The target is a flavodoxin family protein from Actinomycetota, possibly one domain of a longer chain. The binder is a nanobody of 115 residues.

Target sequence: MRAVVIYESLTGNTRKVADLVAAGLTEAGHPTVACPVTMIDYAALHEAELVVVGGWTDGLFFVAQRPGRLGRLKKIPAIAGKRALCYATYALDAGRVLEKLIAVVESKGAVVEGGMTIRRDRLEQGAADLVDRVLANVVSA

Starting nanobody: QVQLQESGGGLVQPGGSLRLSCAASGSVSSILVTGWYRQPPGKQREWVATILRDGGTTYADSVKGRFAISRDNAKNTVYLQMNDLKPEDTAVYYCNAKMNYWGSWGQGTQVTVSS

This is the structural model for those sequences.
């Protein structure tokens, strides 16, 4: 299976998860590249069967949390019929960010299978959990 | 975990209406997003409509204005009202609920639009 991780990252947390997920899936025999939403690898995206979309939590003091720089994420091209997963990184509270990110990715035509939130002090464990979920649910189907 | 049961599919003439139901059971408080997908004959599964926990809704362009997604929280049931049905709406319709980690799918309900 081929996959791509498309991410938006402000301080590097979401990028770190994307790189770890891409490395973990590739090591498991599933060629995966990670790219920022501002520099999407369109050839890899075209060939991918799975699209992982990563965002970060924006909001002030547990209030008005939203996907960070959502306008960039809305520029993801149409990915009709592709399977997708979402993750959102956060510091204190993700609020409803994951739900909103899922809705954006669905609006691009993807079949979104699920998602998770990943606290910034557990990026390695969160990335490993996401890889395990992909291997258990997407590949072994 | 969450279990989903679709109902309300059937055979209908073009221009007709159907209402699909998706009853959720189990750990329903863990559901983040509920939606409908469909798989036309010989084609890939495609997204139809979504309802968020806050009541926000979104629709695929091909169904906007004809379909309406709604929720009855007392019954843990999500509905898809389908109006002005067309032959291209013929598909197996699937309910999907997304939780943290992974989502659940129903078994599907067949909708056939034919004269």
């Amino acid at each position: 299976m081929r996959a791509v991780v498309i991410y938006e990252s402000l301080t590097g947390n979401t990028r770190k998860v994307a790189d770890l997920v891409a490395a973990g899936l590739t090591e498991a025999g599933h060629p995966t590249v990670a790219c920022p939403v501002t520099m999407i690898d369109y050839a890899a995206l075209h060939e991918a069967e799975l699209v992982v979309v990563g965002g970060w939590t924006d909001g002030l003091f547990f209030v008005a949390q939203r996907p960070g720089r959502l306008g960039r994420l809305k520029k993801i091209p149409a990915i009709a019929g592709k399977r997708a997963l979402c993750y959102a990184t956060y510091a204190l509270d993700a609020g409803r960010v994951l739900e909103k990110l899922i809705a954006v990715v669905e609006s691009k035509g993807a079949v979104v299978e699920g998602g998770m939130t990943i606290r910034r002090d557990r990026l390695e464990q969160g990335a490993a959990d996401l890889v395990d979920r992909v291997l258990a649910n997407v590949v072994s189907a | 975990q969450v279990q989903l049961q679709e109902s309300g599919g059937g055979l209908v003439q073009p221009g007709g209406s159907l209402r699909l139901s998706c009853a959720a059971s189990g750990s329903v408080s863990s559901i983040l997003v509920t939606g409908w997908y469909r798989q036309p004959p010989g084609k890939q599964r495609e997204w139809v409509a979504t309802i968020l926990r806050d009541g926000g809704t979104t629709y695929a362009d091909s169904v906007k204005g004809r379909f309406a997604i709604s929720r009855d929280n007392a019954k843990n049931t999500v509905y898809l009202q389908m109006n002005d049905l067309k032959p291209e709406d013929t598909a197996v319709y699937y309910c999907n609920a997304k939780m943290n980690y992974w989502g659940s799918w129903g078994q599907g309900t067949q909708v056939t639009v034919s004269s």

The target's site has two neighboring parts. One is a helix displaying hydrophobic L98, I102 and A103 alongside acidic E99 and E106, with R96 in the loop just before it. The other is a loop, A110 to G114, that runs into the strand G115 to T117. R133 lies nearby on another helix.

Numbering is sequential along each chain and follows no antibody scheme. Nothing here is measured in a lab: every structure and every outcome is computed. All mutations are in the nanobody, and each variant is compared with the reference, the best design so far.

We begin with T50V in CDR2, where the threonine rests against the target's E106 and hydrogen-bonds to it. The variant's predicted affinity falls sharply, and no reliable binding arrangement emerges. Valine has nearly the shape of threonine but no hydroxyl, so the lost hydrogen bond is the likely cause.

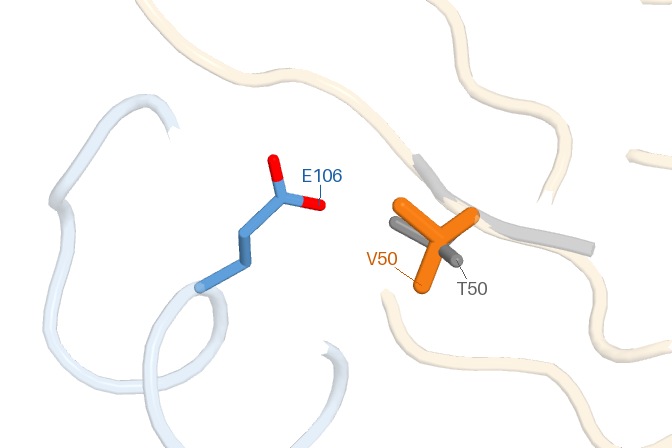
T50V beside the target's E106, with the old side chain in gray, the new one in orange and target residues in blue. Only one of the repeated predictions is pictured each time, with dashes for its possible hydrogen bonds; only those that persist from model to model count as bonds in the text.

Y101Q changes a CDR3 tyrosine that contacts the target's M116 and R133 and makes a backbone-to-backbone hydrogen bond with G115. The computed effect on binding is favorable. Glutamine keeps the backbone bond and gives up the other two contacts. The ring is evidently dispensable, though the contacts do not explain the improvement. Y101Q becomes the reference.

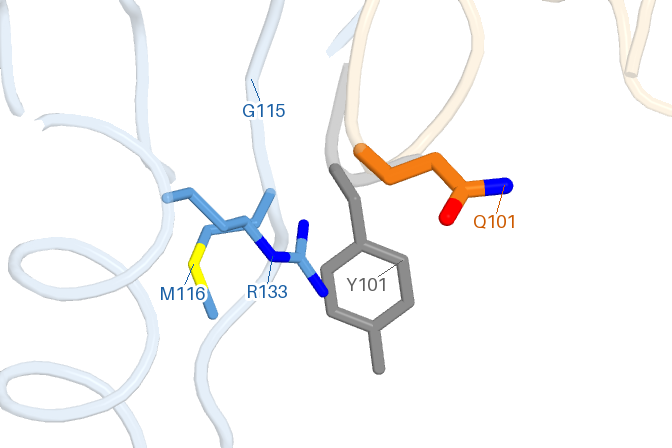
Y101Q with the target's G115, M116 and R133.

Next door, N100G removes an asparagine that hydrogen-bonds to the target's T117, including its backbone. According to the prediction, this variant binds far worse than the reference, and its placement is uncertain. Glycine has no side chain to make such bonds, and it may also loosen CDR3.

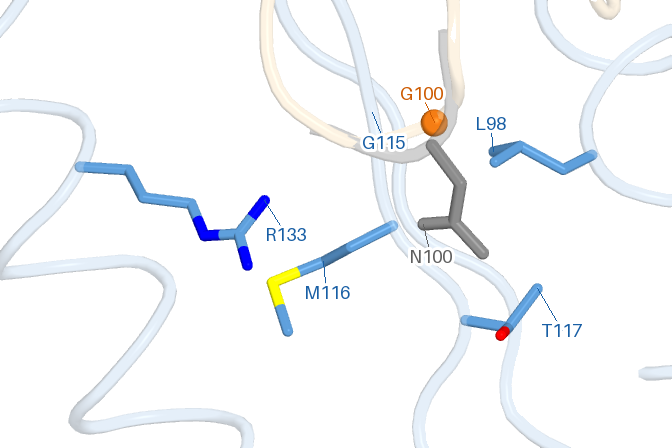
N100G with the target's L98, G115, M116, T117 and R133.

N96L, at the base of CDR3, replaces an asparagine that only grazes the target's V112. It is a large predicted loss for binding, leaving no dependable model of the complex. So faint a contact cannot explain this; perhaps the asparagine helps support the loop.

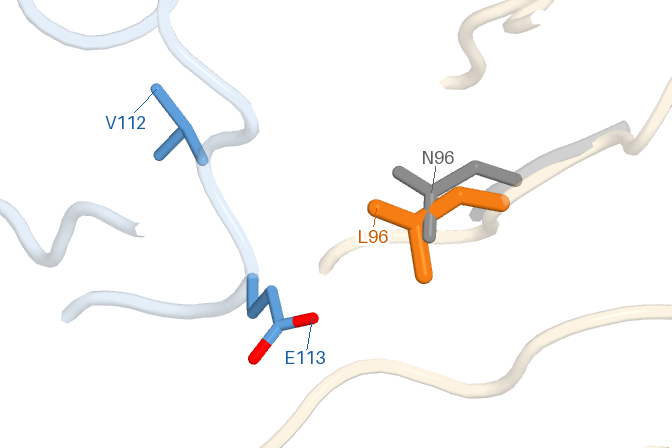
N96L near the target's V112 and E113.

L32V shortens a CDR1 leucine that lies against the target's L98. The mutation is predicted to be detrimental. Valine touches the target's E99 instead, and the hydrogen bonds from the binder's N100 and Q101 to the target strand disappear, despite new contacts with V111 and V112. Leucine's reach to L98 may help seat the whole binder.

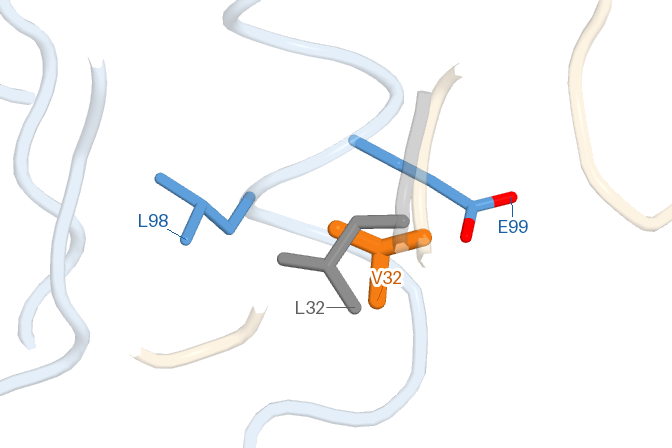
L32V with the target's L98 and E99.

L32S swaps the same leucine, with its L98 contact, for a small polar residue. In short, we expect weaker binding. Serine just brushes the target's E99, which loses its salt bridge with the binder's R53 and now lies near the binder's like-charged D54. Both replacements give up L98, suggesting that this position needs a long hydrophobic side chain.

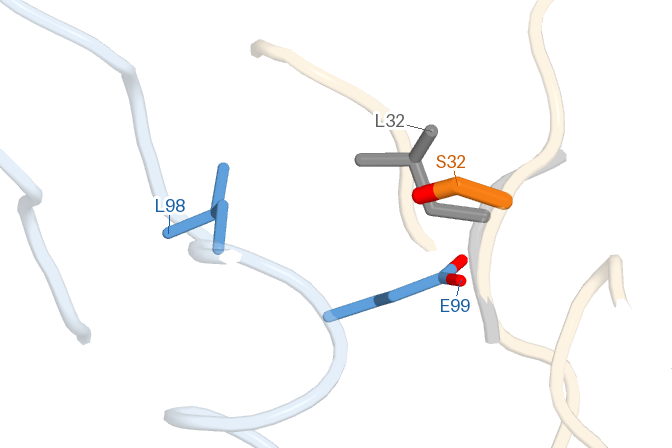
L32S with the target's L98 and E99.

L52F enlarges a CDR2 leucine in contact with the target's E99. Modelled affinity drops steeply, and the binder has no convincing position on the target. A rigid ring plausibly does not fit this close to the helix.

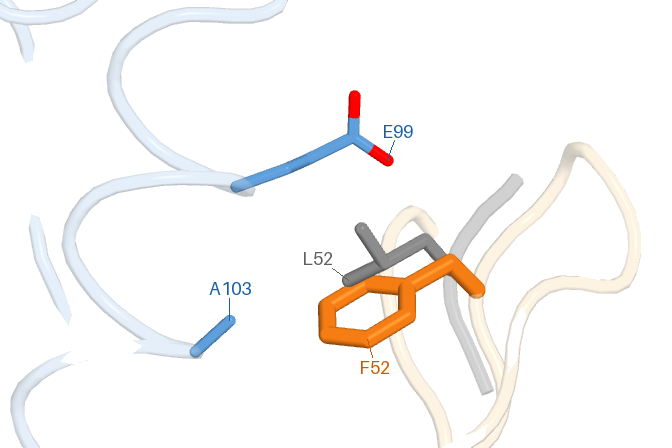
L52F with the target's E99 and A103.

W102D puts an acid in place of a CDR3 tryptophan that touches the target's L85, E113, N137 and V138. The predicted effect on binding is favorable. Aspartate only skims G115 and R133, and the binder's G103 loses its backbone bond to E113. However, the binder's K98 gains a hydrogen bond to the V112 backbone and a contact with G114, while its L52 reaches A103. Removing the bulky ring may let the binder settle more closely, and a negative charge may suit the neighborhood of R133. The reference is now Y101Q + W102D.

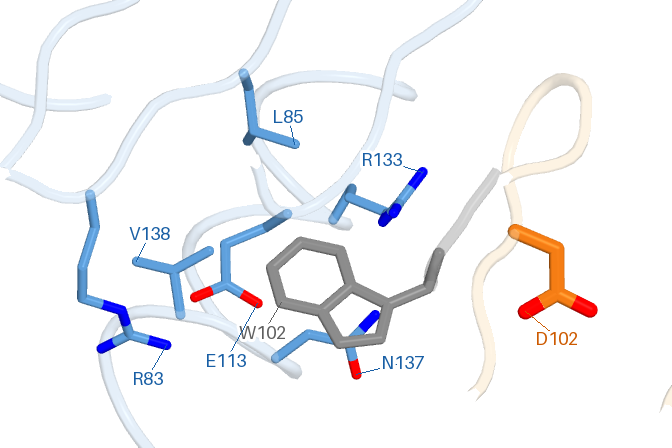
W102D with the target's R83, L85, E113, R133, N137 and V138.

R53I removes a CDR2 arginine that forms a salt bridge with the target's E99 but also touches the like-charged R96. The variant is predicted to bind far worse than the reference, with no trustworthy arrangement of the two chains. The salt bridge probably outweighs any repulsion from R96.

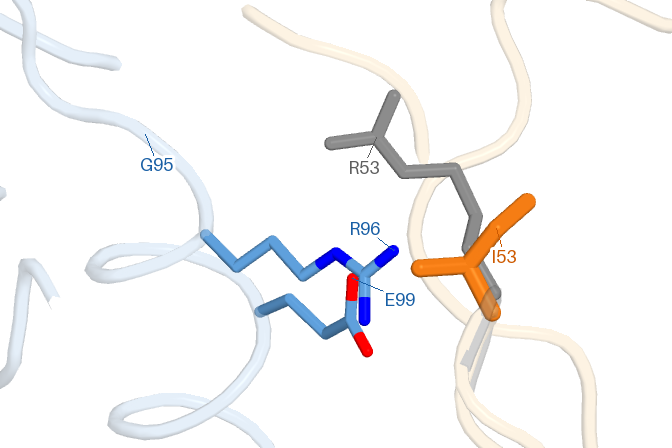
R53I with the target's G95, R96 and E99.

T50W places a large aromatic side chain where threonine contacts and hydrogen-bonds to the target's E106. This is a heavy loss for computed binding, and the complex cannot be modelled with confidence. Like valine, tryptophan lacks the hydroxyl, and it probably crowds the helix as well.

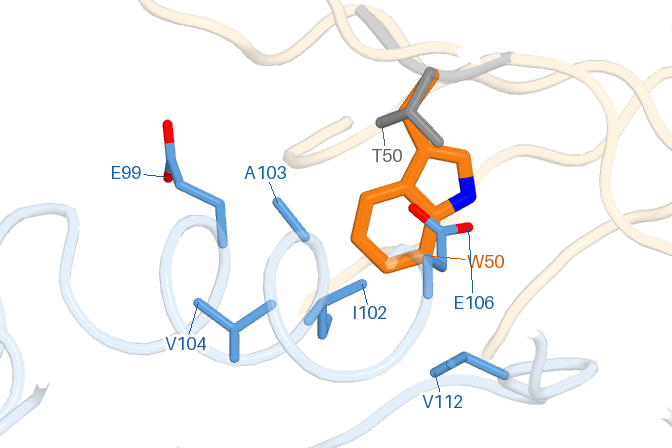
T50W, laid onto the earlier design's pose, with the target's E99, I102, A103, V104, E106 and V112.

V33I adds one carbon to a CDR1 valine that sits against the target's E99 and I102. The prediction is that it harms binding. Isoleucine keeps both contacts, but the binder's L52 loses E99 and A103, while its Q44 picks up G81. The extra bulk seems to nudge CDR2 away from the helix.

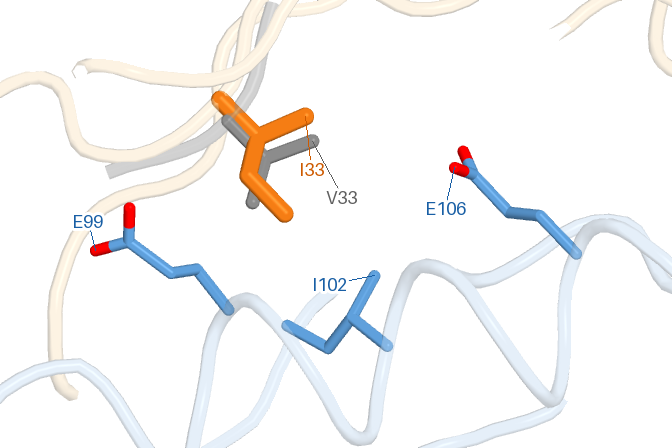
V33I with the target's E99, I102 and E106.

N100D exchanges the asparagine that hydrogen-bonds to the target's T117 for an acid of similar shape. Here we expect stronger binding. Aspartate keeps the hydrogen bonds and also fits against M116 and T117. Taken with the glycine result, this suggests that the position needs a short hydrogen-bond acceptor, and that a carboxylate does the job better than an amide. The reference becomes N100D + Y101Q + W102D.

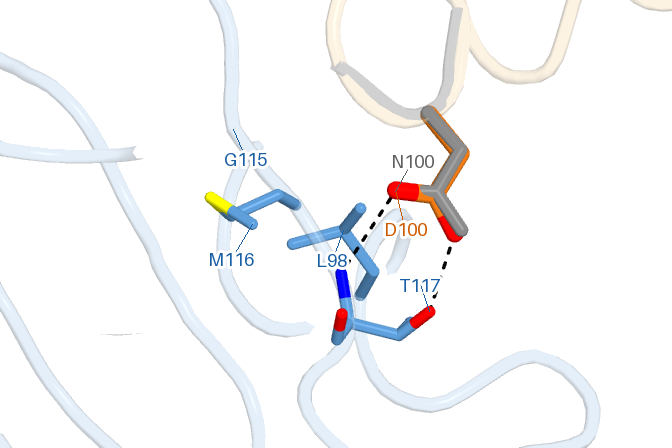
N100D with the target's L98, G115, M116 and T117.

R53I is now tried on this reference, where the arginine lies near the target's R96 and both touches and forms a salt bridge with E99. Predicted affinity decreases greatly. This time there is a model to inspect: isoleucine contacts R96 and E99, and its backbone hydrogen-bonds to E99. These contacts apparently cannot replace the charge pair.

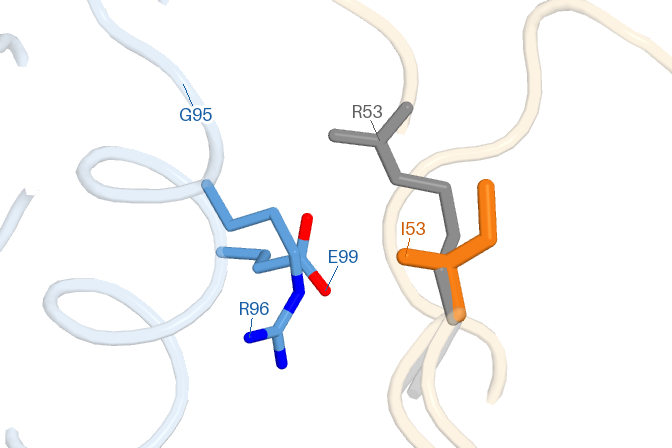
R53I with the target's G95, R96 and E99.

T50Y substitutes tyrosine for the threonine hydrogen-bonded to the target's E106. The computed effect on binding is strongly unfavorable, and no well-defined complex results. Tyrosine has a hydroxyl, but at the far end of a ring. Together, valine, tryptophan and tyrosine suggest that this position needs both small size and a well-placed hydroxyl.

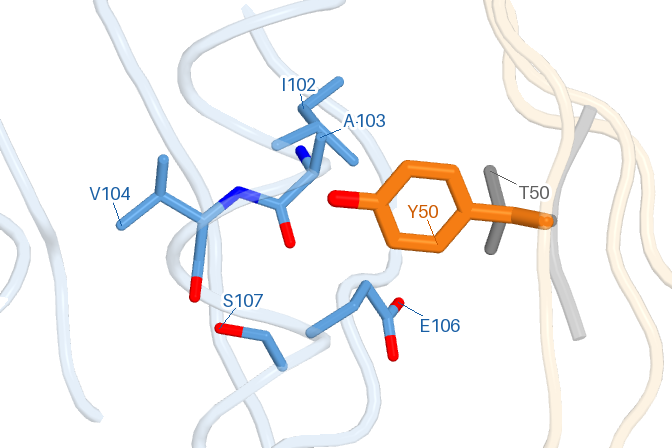
T50Y with the target's I102, A103, V104, E106 and S107.

V33S makes the valine against the target's E99 and I102 smaller and polar. According to the prediction, the variant binds much worse than the reference. Serine holds no lasting contact with the target. The binder's K98 loses its bond to V112 and its Q101 leaves M116, and a new salt bridge from its D102 to R133 does not compensate. With isoleucine apparently too large and serine too small or polar, valine seems the closest fit.

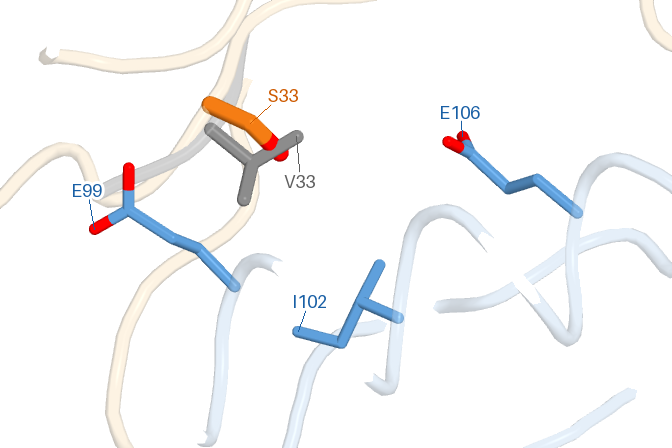
V33S with the target's E99, I102 and E106.

The best design overall is N100D + Y101Q + W102D, with all three mutations in CDR3. It is predicted to bind far better than the starting nanobody, and its interface is modelled with confidence.

Final nanobody: QVQLQESGGGLVQPGGSLRLSCAASGSVSSILVTGWYRQPPGKQREWVATILRDGGTTYADSVKGRFAISRDNAKNTVYLQMNDLKPEDTAVYYCNAKMDQDGSWGQGTQVTVSS

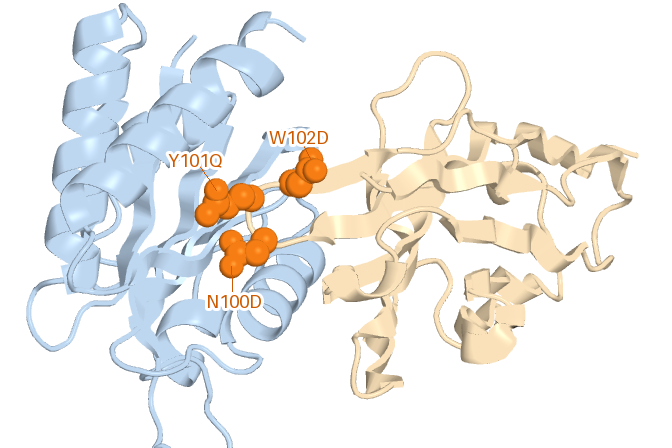
The final complex, with the target in pale blue, the binder in pale orange and the side chains that differ from the start as orange spheres.

What does this target want from a binder? Along its helix, the predictions favor closely sized hydrophobic side chains: the binder's L32 against L98, V33 against I102, and L52 against E99 and A103. They also favor polar partners for the helix's two glutamates. The binder's R53 pairs with E99, while E106 takes hydrogen bonds from T50 and Y37 and a salt bridge from K98. The binder's Y37 and K98 also bond to the V112 backbone, and its framework residues R45, W47 and W105 rest on the helix end and adjoining loop, though none of these five is tested by mutation.

Along the target's strand, the predictions favor a compact, polar CDR3, with aspartate at 100 to hydrogen-bond with T117, glutamine at 101 with its backbone bonded to G115, and aspartate over tryptophan at 102. They argue against aromatic rings at binder positions 50 and 52, shortening L32, resizing V33, putting leucine at 96, and removing the polar groups at 50, 53 and 100.